# Side-chain replacements in a minibinder against a Brachyspira leucine-rich repeat protein

The starting design is a 66-residue minibinder that rests two helices against a leucine-rich repeat protein from Brachyspira.

Target sequence: MTTIGDSAFGYCRKLTTITIPANVISIGDLVFSTCESLTSITFLSANPPSINGDNTFKGTILKTIYVPTGASAAYQSLKGKHGISADVVITEM

Starting binder sequence: MKSRKEELDFAIELADIFYYQNDGTVDIEDYKNSSLNILKLIKDKELKEEFIKYIKKRIIEIIKNQ

Predicted starting complex, target first:
């Protein structure tokens, strides 16, 4: 699996956390749209997937992004984009 | 990785993220909605049928965990 297509987890209102497998290189628009309980996401890849939408995380309450050791600098560009709060905390595992 | 088996395995892995990460206590409407969205991403008719068969079995398991 290399791509998570548009809207794949849209309106998963009870989803609180999710882990993105390392081989995902692309995430579409609206993928987590209206995941109203989503507070954290974990990326297993040291290289951020491309996020191909302005609203991929619209309607989430995302507070923490977990990334591999050494990867936090690569993920900083996600802050304030794609519906992600500029205040999100990027934490290395 | 473009094989049919790998494509089906990825779709199943994606659909089951909720199930395994939540010890089988996933919200059934969330699982049904995400499974339908993932189904739309599969082009091959035979793979769609295999995915549907798998999702139906998983839904039974989710109901048993309720």
């Amino acid at each position: 699996m290399t791509t998570i297509g548009d809207s794949a987890f849209g309106y998963c209102r009870k989803l609180t956390t999710i882990t993105i497998p390392a081989n995902v290189i692309s995430i579409g628009d609206l993928v987590f749209s209206t995941c109203e309980s989503l507070t954290s996401i974990t990326f297993l890849s040291a290289n951020p997937p491309s996020i191909n939408g302005d609203n991929t995380f619209k309607g989430t309450i995302l507070k923490t992004i977990y990334v591999p050791t050494g990867a936090s600098a690569a993920y900083q560009s996600l802050k304030g984009k794609h519906g992600i709060s500029a205040d999100v905390v990027i934490t290395e595992m | 990785m473009k094989s049919r088996k790998e494509e089906l395995d990825f779709a199943i892995e994606l659909a089951d993220i909720f199930y395994y990460q939540n010890d089988g206590t996933v919200d059934i409407e969330d699982y049904k909605n995400s499974s339908l969205n993932i189904l739309k991403l599969i082009k091959d008719k035979e793979l769609k049928e295999e995915f549907i068969k798998y999702i139906k079995k998983r839904i039974i398991e989710i109901i048993k965990n309720q």

On the binder's first helix, Phe10, Leu14, Ile17 and Phe18 cover a largely nonpolar surface formed by the target's Met1, Ile4, Phe9, Cys12, Leu15 and Ile18, while Gln21 hydrogen-bonds to the backbone of target Thr19. Binder Asp27, in the connecting loop, lies against target Lys14. The second helix follows the target loop from Gly5 to Lys14, touching it through Asp30, Ser34, Asn37 and Leu41.

All structures, and all judgments of whether binding rises, falls or holds, come from computation rather than measurement. Each round makes one replacement in the parent sequence, the best design up to that point, and is compared with it.

## Round 1: A11Y

Replacing Ala11 in the binder's first helix with tyrosine greatly increases predicted affinity. Neither side chain keeps a steady contact with the target, so direct packing does not explain the gain. Two contacts appear elsewhere, binder Ile17 with target Pro21 and binder Ile38 with target Ala8, which suggests that the larger residue may adjust how the helices sit. A11Y enters the parent sequence.

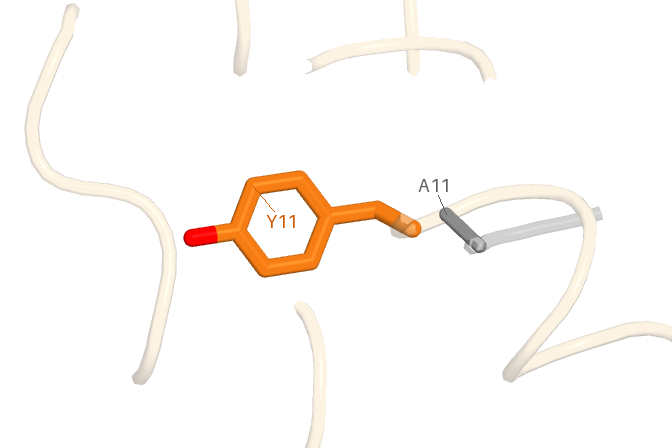
The A11Y site, with no target residue near enough to draw; close-ups show the old side chain in gray, the new one in orange and target residues in blue. Here and below, any dashes link polar atoms that lie close in one sampled model; the text goes by what most predictions agree on, which may be fewer bonds.

## Round 2: D27Q

With D27Q in the binder's connecting loop, predicted affinity falls. Aspartate both rests against target Lys14 and forms a salt bridge with it. Glutamine still touches the lysine but has no negative charge, and the lost pairing is the likely cost. Asp27 stays.

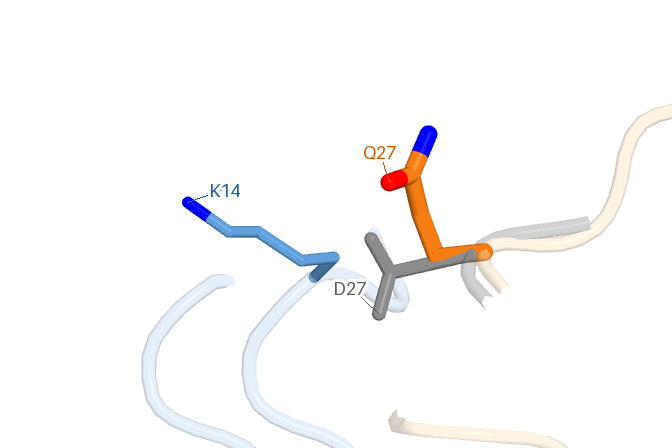
D27Q beside target Lys14.

## Round 3: Q21H

The Q21H variant is predicted to bind far worse. Binder Gln21, on the first helix, lies against target Thr19 and hydrogen-bonds to its backbone. With histidine, the complex cannot be modelled reliably. A rigid ring may be unable to place a polar group where the flexible glutamine puts its amide.

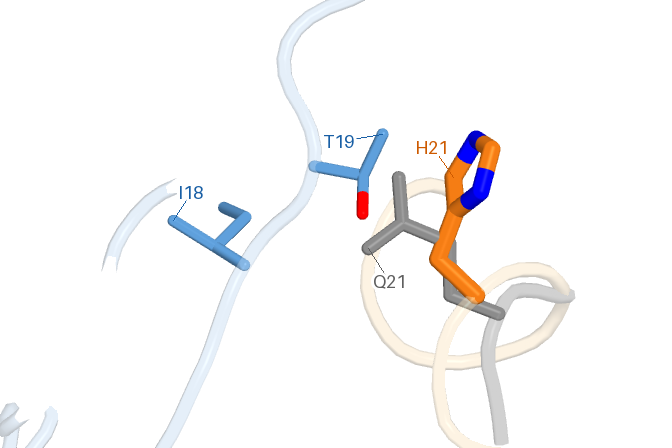
Q21H with target Ile18 and Thr19.

## Round 4: E13H

Predicted affinity drops sharply when histidine replaces Glu13 in the binder's first helix. In the parent sequence, the glutamate rests against target Met1. Histidine makes no lasting contact, and binder Ile17 also loses target Pro21. Glutamate's reach, and perhaps its charge near the start of the target chain, seems to help seat this helix.

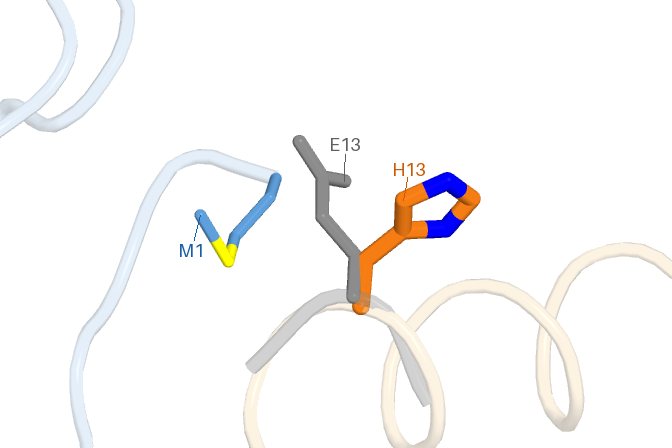
E13H next to target Met1.

## Round 5: L14F

L14F causes a large decrease in predicted affinity. Binder Leu14 sits amid the first helix's nonpolar face, touching target Met1, Ile4 and Phe9, and the phenylalanine variant has no dependable placement on the target. Both side chains are hydrophobic, so the problem is probably a ring too large or too flat for the space.

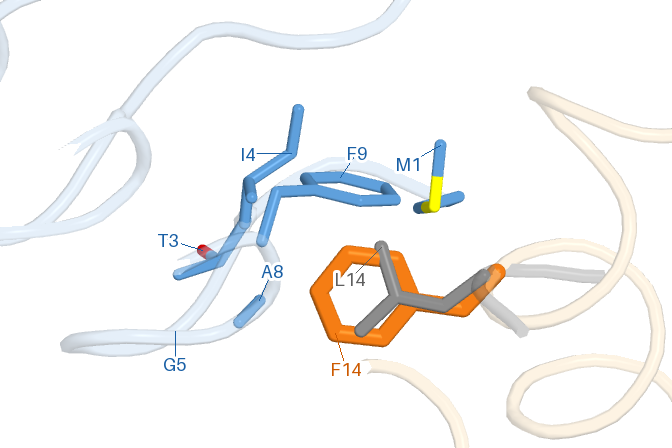
L14F among target Met1, Ile4, Ala8 and Phe9.

## Round 6: D30N

The binder is predicted to bind much worse with D30N, in its second helix. Asp30 contacts target Cys12 and Lys14 and hydrogen-bonds to the backbone of Arg13, Lys14 and Leu15. Asparagine is almost the same size, yet its binding arrangement is left uncertain. A carboxylate is well suited to accepting bonds from consecutive backbone NH groups, whereas the amide removes the charge and turns one acceptor into a donor.

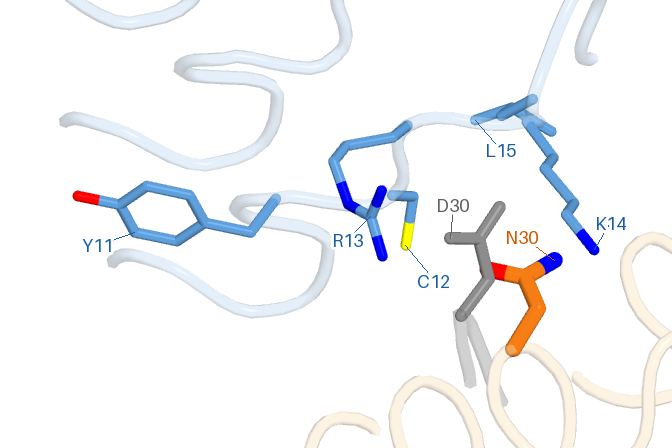
D30N against the target loop from Tyr11 to Leu15.

## Round 7: Q21N

Shortening binder Gln21 to asparagine also lowers predicted affinity steeply, and no trustworthy model of the complex emerges. Asparagine keeps the amide but is one methylene shorter, so it may not reach the backbone of target Thr19. Together with Q21H, this suggests that the position needs a polar group at the right distance and angle.

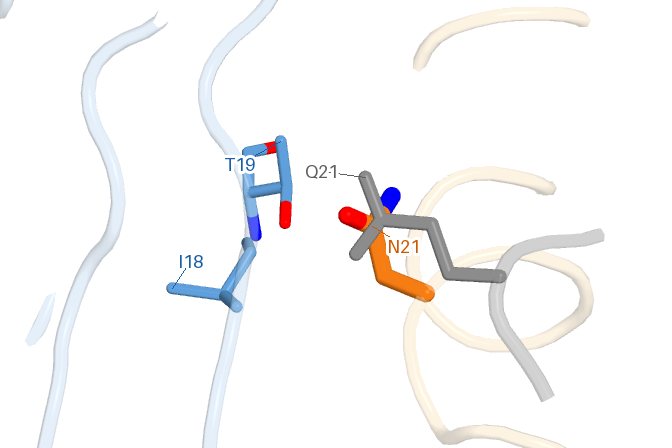
Q21N, laid onto the earlier design's pose, near target Ile18 and Thr19.

## Round 8: N33G

Predicted affinity decreases with N33G in the binder's second helix. Asn33 hydrogen-bonds to the backbone of target Tyr11, whereas glycine holds no steady contact, and binder Leu14 loses target Met1 as well. Glycine also tends to destabilize helices, so this round alone cannot separate the missing bond from a loosened backbone. The parent sequence keeps Asn33.

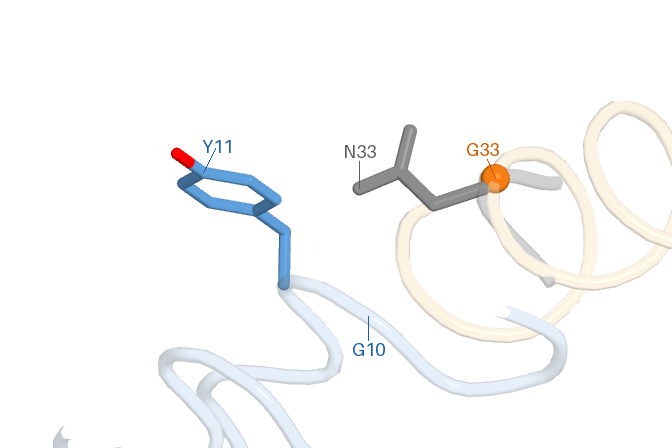
N33G alongside target Gly10 and Tyr11.

## Round 9: F10D

Exchanging Phe10 in the binder's first helix for aspartate gives a variant predicted to bind far better. Both residues lie against target Met1, so the contacts do not account for the improvement. An aromatic ring appears unnecessary here. A small acid may be better solvated at the edge of the interface, or may favor the target's nearby amino terminus, although no salt bridge is seen. F10D joins A11Y in the parent sequence.

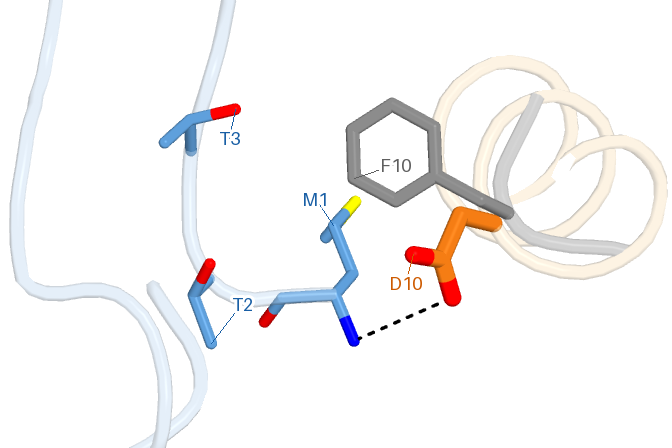
F10D near target Met1, Thr2 and Thr3.

## Round 10: D30M

D30M sends predicted affinity down sharply. The contacts of binder Asp30 with target Cys12 and Lys14, and its bonds to the backbone from Arg13 to Leu15, give way to a complex with no reliable geometry. Methionine is longer and cannot supply comparable hydrogen bonds. Since the similarly sized asparagine also fares badly, the carboxylate itself is probably what this loop requires.

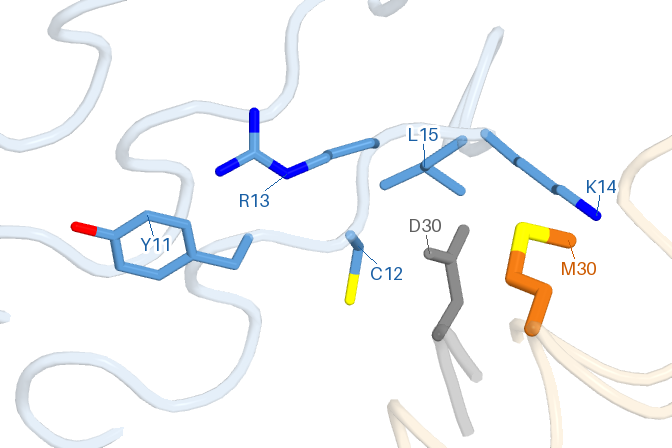
D30M facing target Cys12, Arg13, Lys14 and Leu15.

## Round 11: F18L

Predicted affinity rises with F18L, on the binder's first helix. Phenylalanine touches target Phe9, Cys12, Leu15 and Ile18, while leucine retains only Phe9 and Leu15. However, binder Ser34 gains a hydrogen bond to the backbone of target Ala8. The smaller side chain may let the second helix settle more closely, outweighing the lost packing. F18L is carried forward.

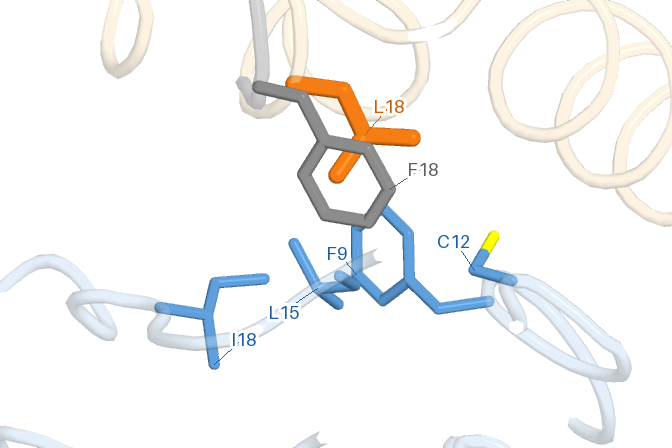
F18L surrounded by target Phe9, Cys12, Leu15 and Ile18.

## Round 12: L14I

L14I leaves predicted affinity about the same. Binder Leu14 now touches target Met1, Ile4, Ala8 and Phe9, and isoleucine preserves all but Ala8. Set beside L14F, this indicates a site that tolerates different branching provided the side chain stays aliphatic and of similar volume. With nothing gained, the parent sequence retains leucine.

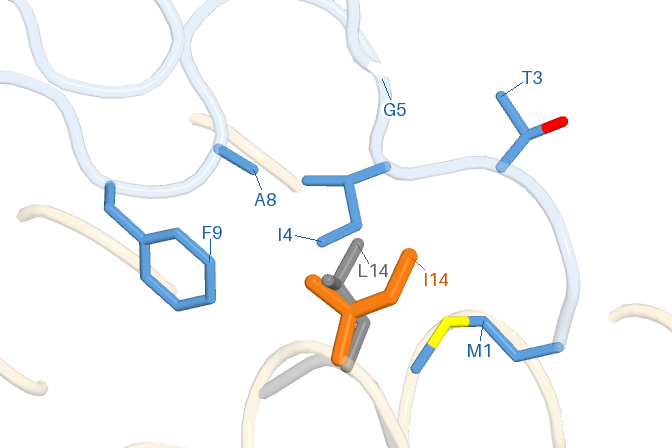
L14I with target Met1, Ile4, Ala8 and Phe9.

## Round 13: N37D

The N37D variant, altered in the binder's second helix, is predicted to bind much worse. Asn37 hydrogen-bonds to the backbone of target Ser7 and Gly10 and lies against Ser7 and Ala8. Aspartate keeps only a contact with Ser7. It normally cannot donate a hydrogen bond, so the likely explanation is that this site needs a donor for a backbone carbonyl, which would repel a carboxylate.

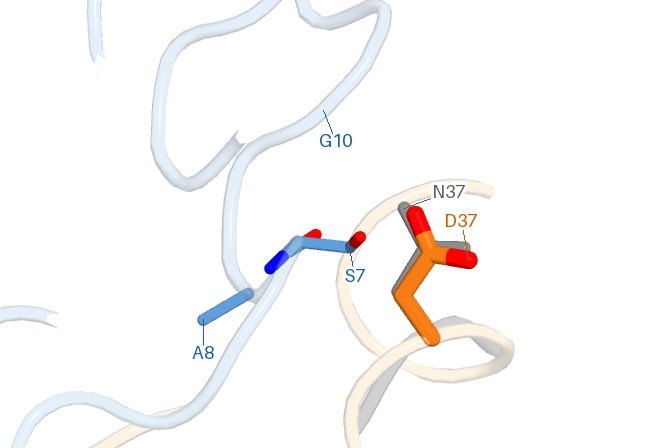
N37D beside target Ser7, Ala8 and Gly10.

## Round 14: N33A

Predicted affinity is essentially unchanged when alanine replaces binder Asn33. The hydrogen bond to the backbone of target Tyr11 disappears, and alanine only grazes Gly10 and Tyr11. That bond therefore seems dispensable, and the earlier cost of glycine more plausibly reflects helix flexibility, since alanine supports a helix well. The replacement is not adopted.

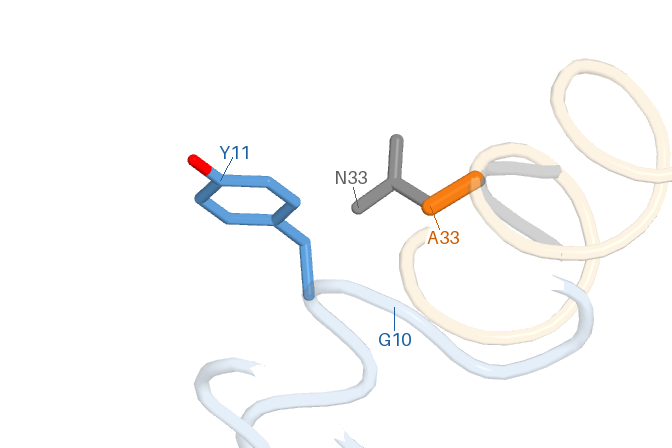
N33A near target Gly10 and Tyr11.

## Round 15: N37H

With N37H, the binder is predicted to bind about as well as the parent sequence. Histidine reproduces asparagine's bonds to the backbone of target Ser7 and Gly10, keeps its packing with Ser7 and Ala8, and adds packing with Gly10. Like asparagine and unlike aspartate, it can donate a hydrogen bond, which supports the reading of N37D. Asn37 remains in place.

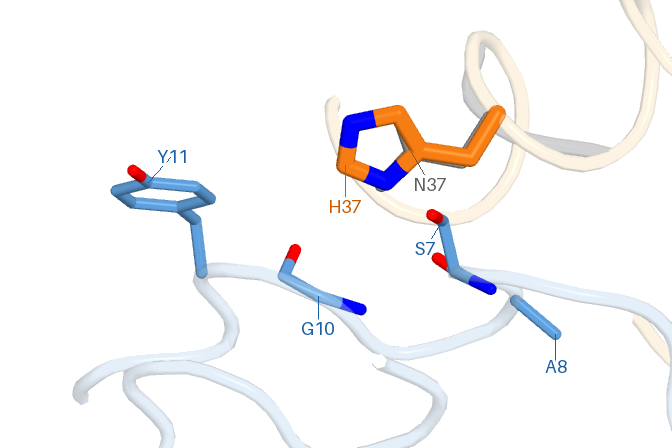
N37H along target Ser7, Ala8, Gly10 and Tyr11.

## Round 16: S34W

S34W, in the binder's second helix, produces a large fall in predicted affinity. Ser34 fits against target Phe9 and hydrogen-bonds to the backbone of Ala8. With tryptophan, the binder's position on the target becomes uncertain. The indole probably cannot fit where the helix approaches so closely, and it also removes the serine hydroxyl.

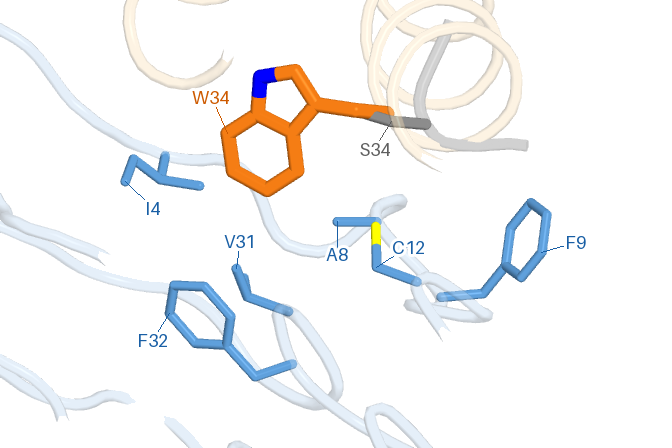
S34W amid target Ile4, Ala8, Phe9, Cys12, Val31 and Phe32.

## Round 17: L41Y

Predicted affinity decreases greatly with L41Y, farther along the binder's second helix. Leucine touches only target Gly5, whereas tyrosine lies against Gly5 and Asp6 and hydrogen-bonds to the backbone of both. Meanwhile, binder Ile38 loses target Ala8. The added contacts do not explain the decline, but the ring may prop the helix away from the target. Leu41 is kept.

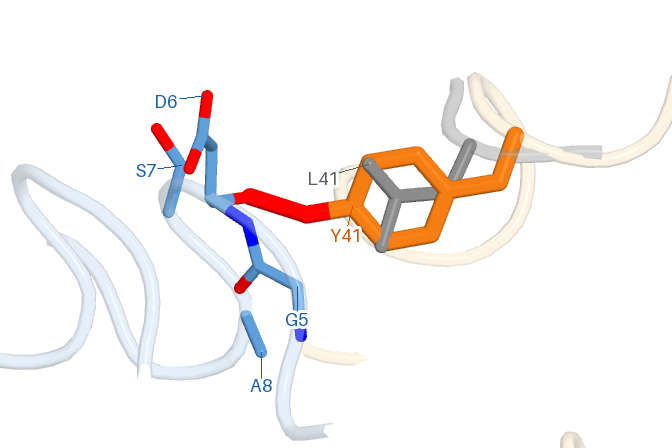
L41Y over target Gly5, Asp6, Ser7 and Ala8.

## The resulting design

The best design combines A11Y, F10D and F18L. It is predicted to bind far better than the starting design, and its interface is modelled with confidence.

Final binder sequence: MKSRKEELDDYIELADILYYQNDGTVDIEDYKNSSLNILKLIKDKELKEEFIKYIKKRIIEIIKNQ

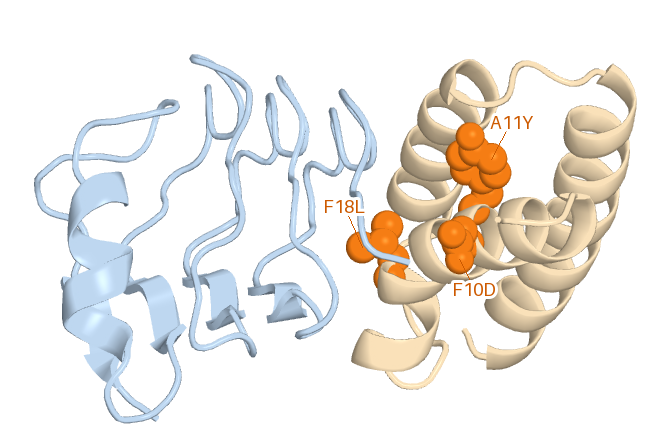
The final complex, with the target in pale blue, the binder in pale orange and the side chains that differ from the start as orange spheres.

## What the target wants from a binder

The predictions favor medium-sized aliphatic side chains over the target's nonpolar patch around Ile4, Phe9 and Leu15: leucine or isoleucine at binder position 14, and leucine at 18. Binder Ile17 and Ile38 extend the packing, although neither was varied.

Around this patch, the predictions favor polar groups matched to the target's backbone. The binder's position 30 needs aspartate for the Arg13 to Leu15 loop, 21 needs glutamine's reach to Thr19, and 37 needs a donor, asparagine or histidine, for the Ser7 to Gly10 stretch. The small Ser34 suits the close approach to Ala8. Acidic residues are preferred at binder position 27, opposite target Lys14, and at 10 and 13, beside target Met1. Tyrosine is favored over alanine at 11, apparently indirectly, and 33 accepts asparagine or alanine.

The replacements to avoid are large aromatic rings at binder positions 14, 18, 34 and 41, loss of the acid at 13, 27 or 30, histidine or asparagine at 21, aspartate at 37 and glycine at 33. On this surface, predicted affinity appears to depend more on fit and hydrogen-bond chemistry than on how much of the target a side chain touches.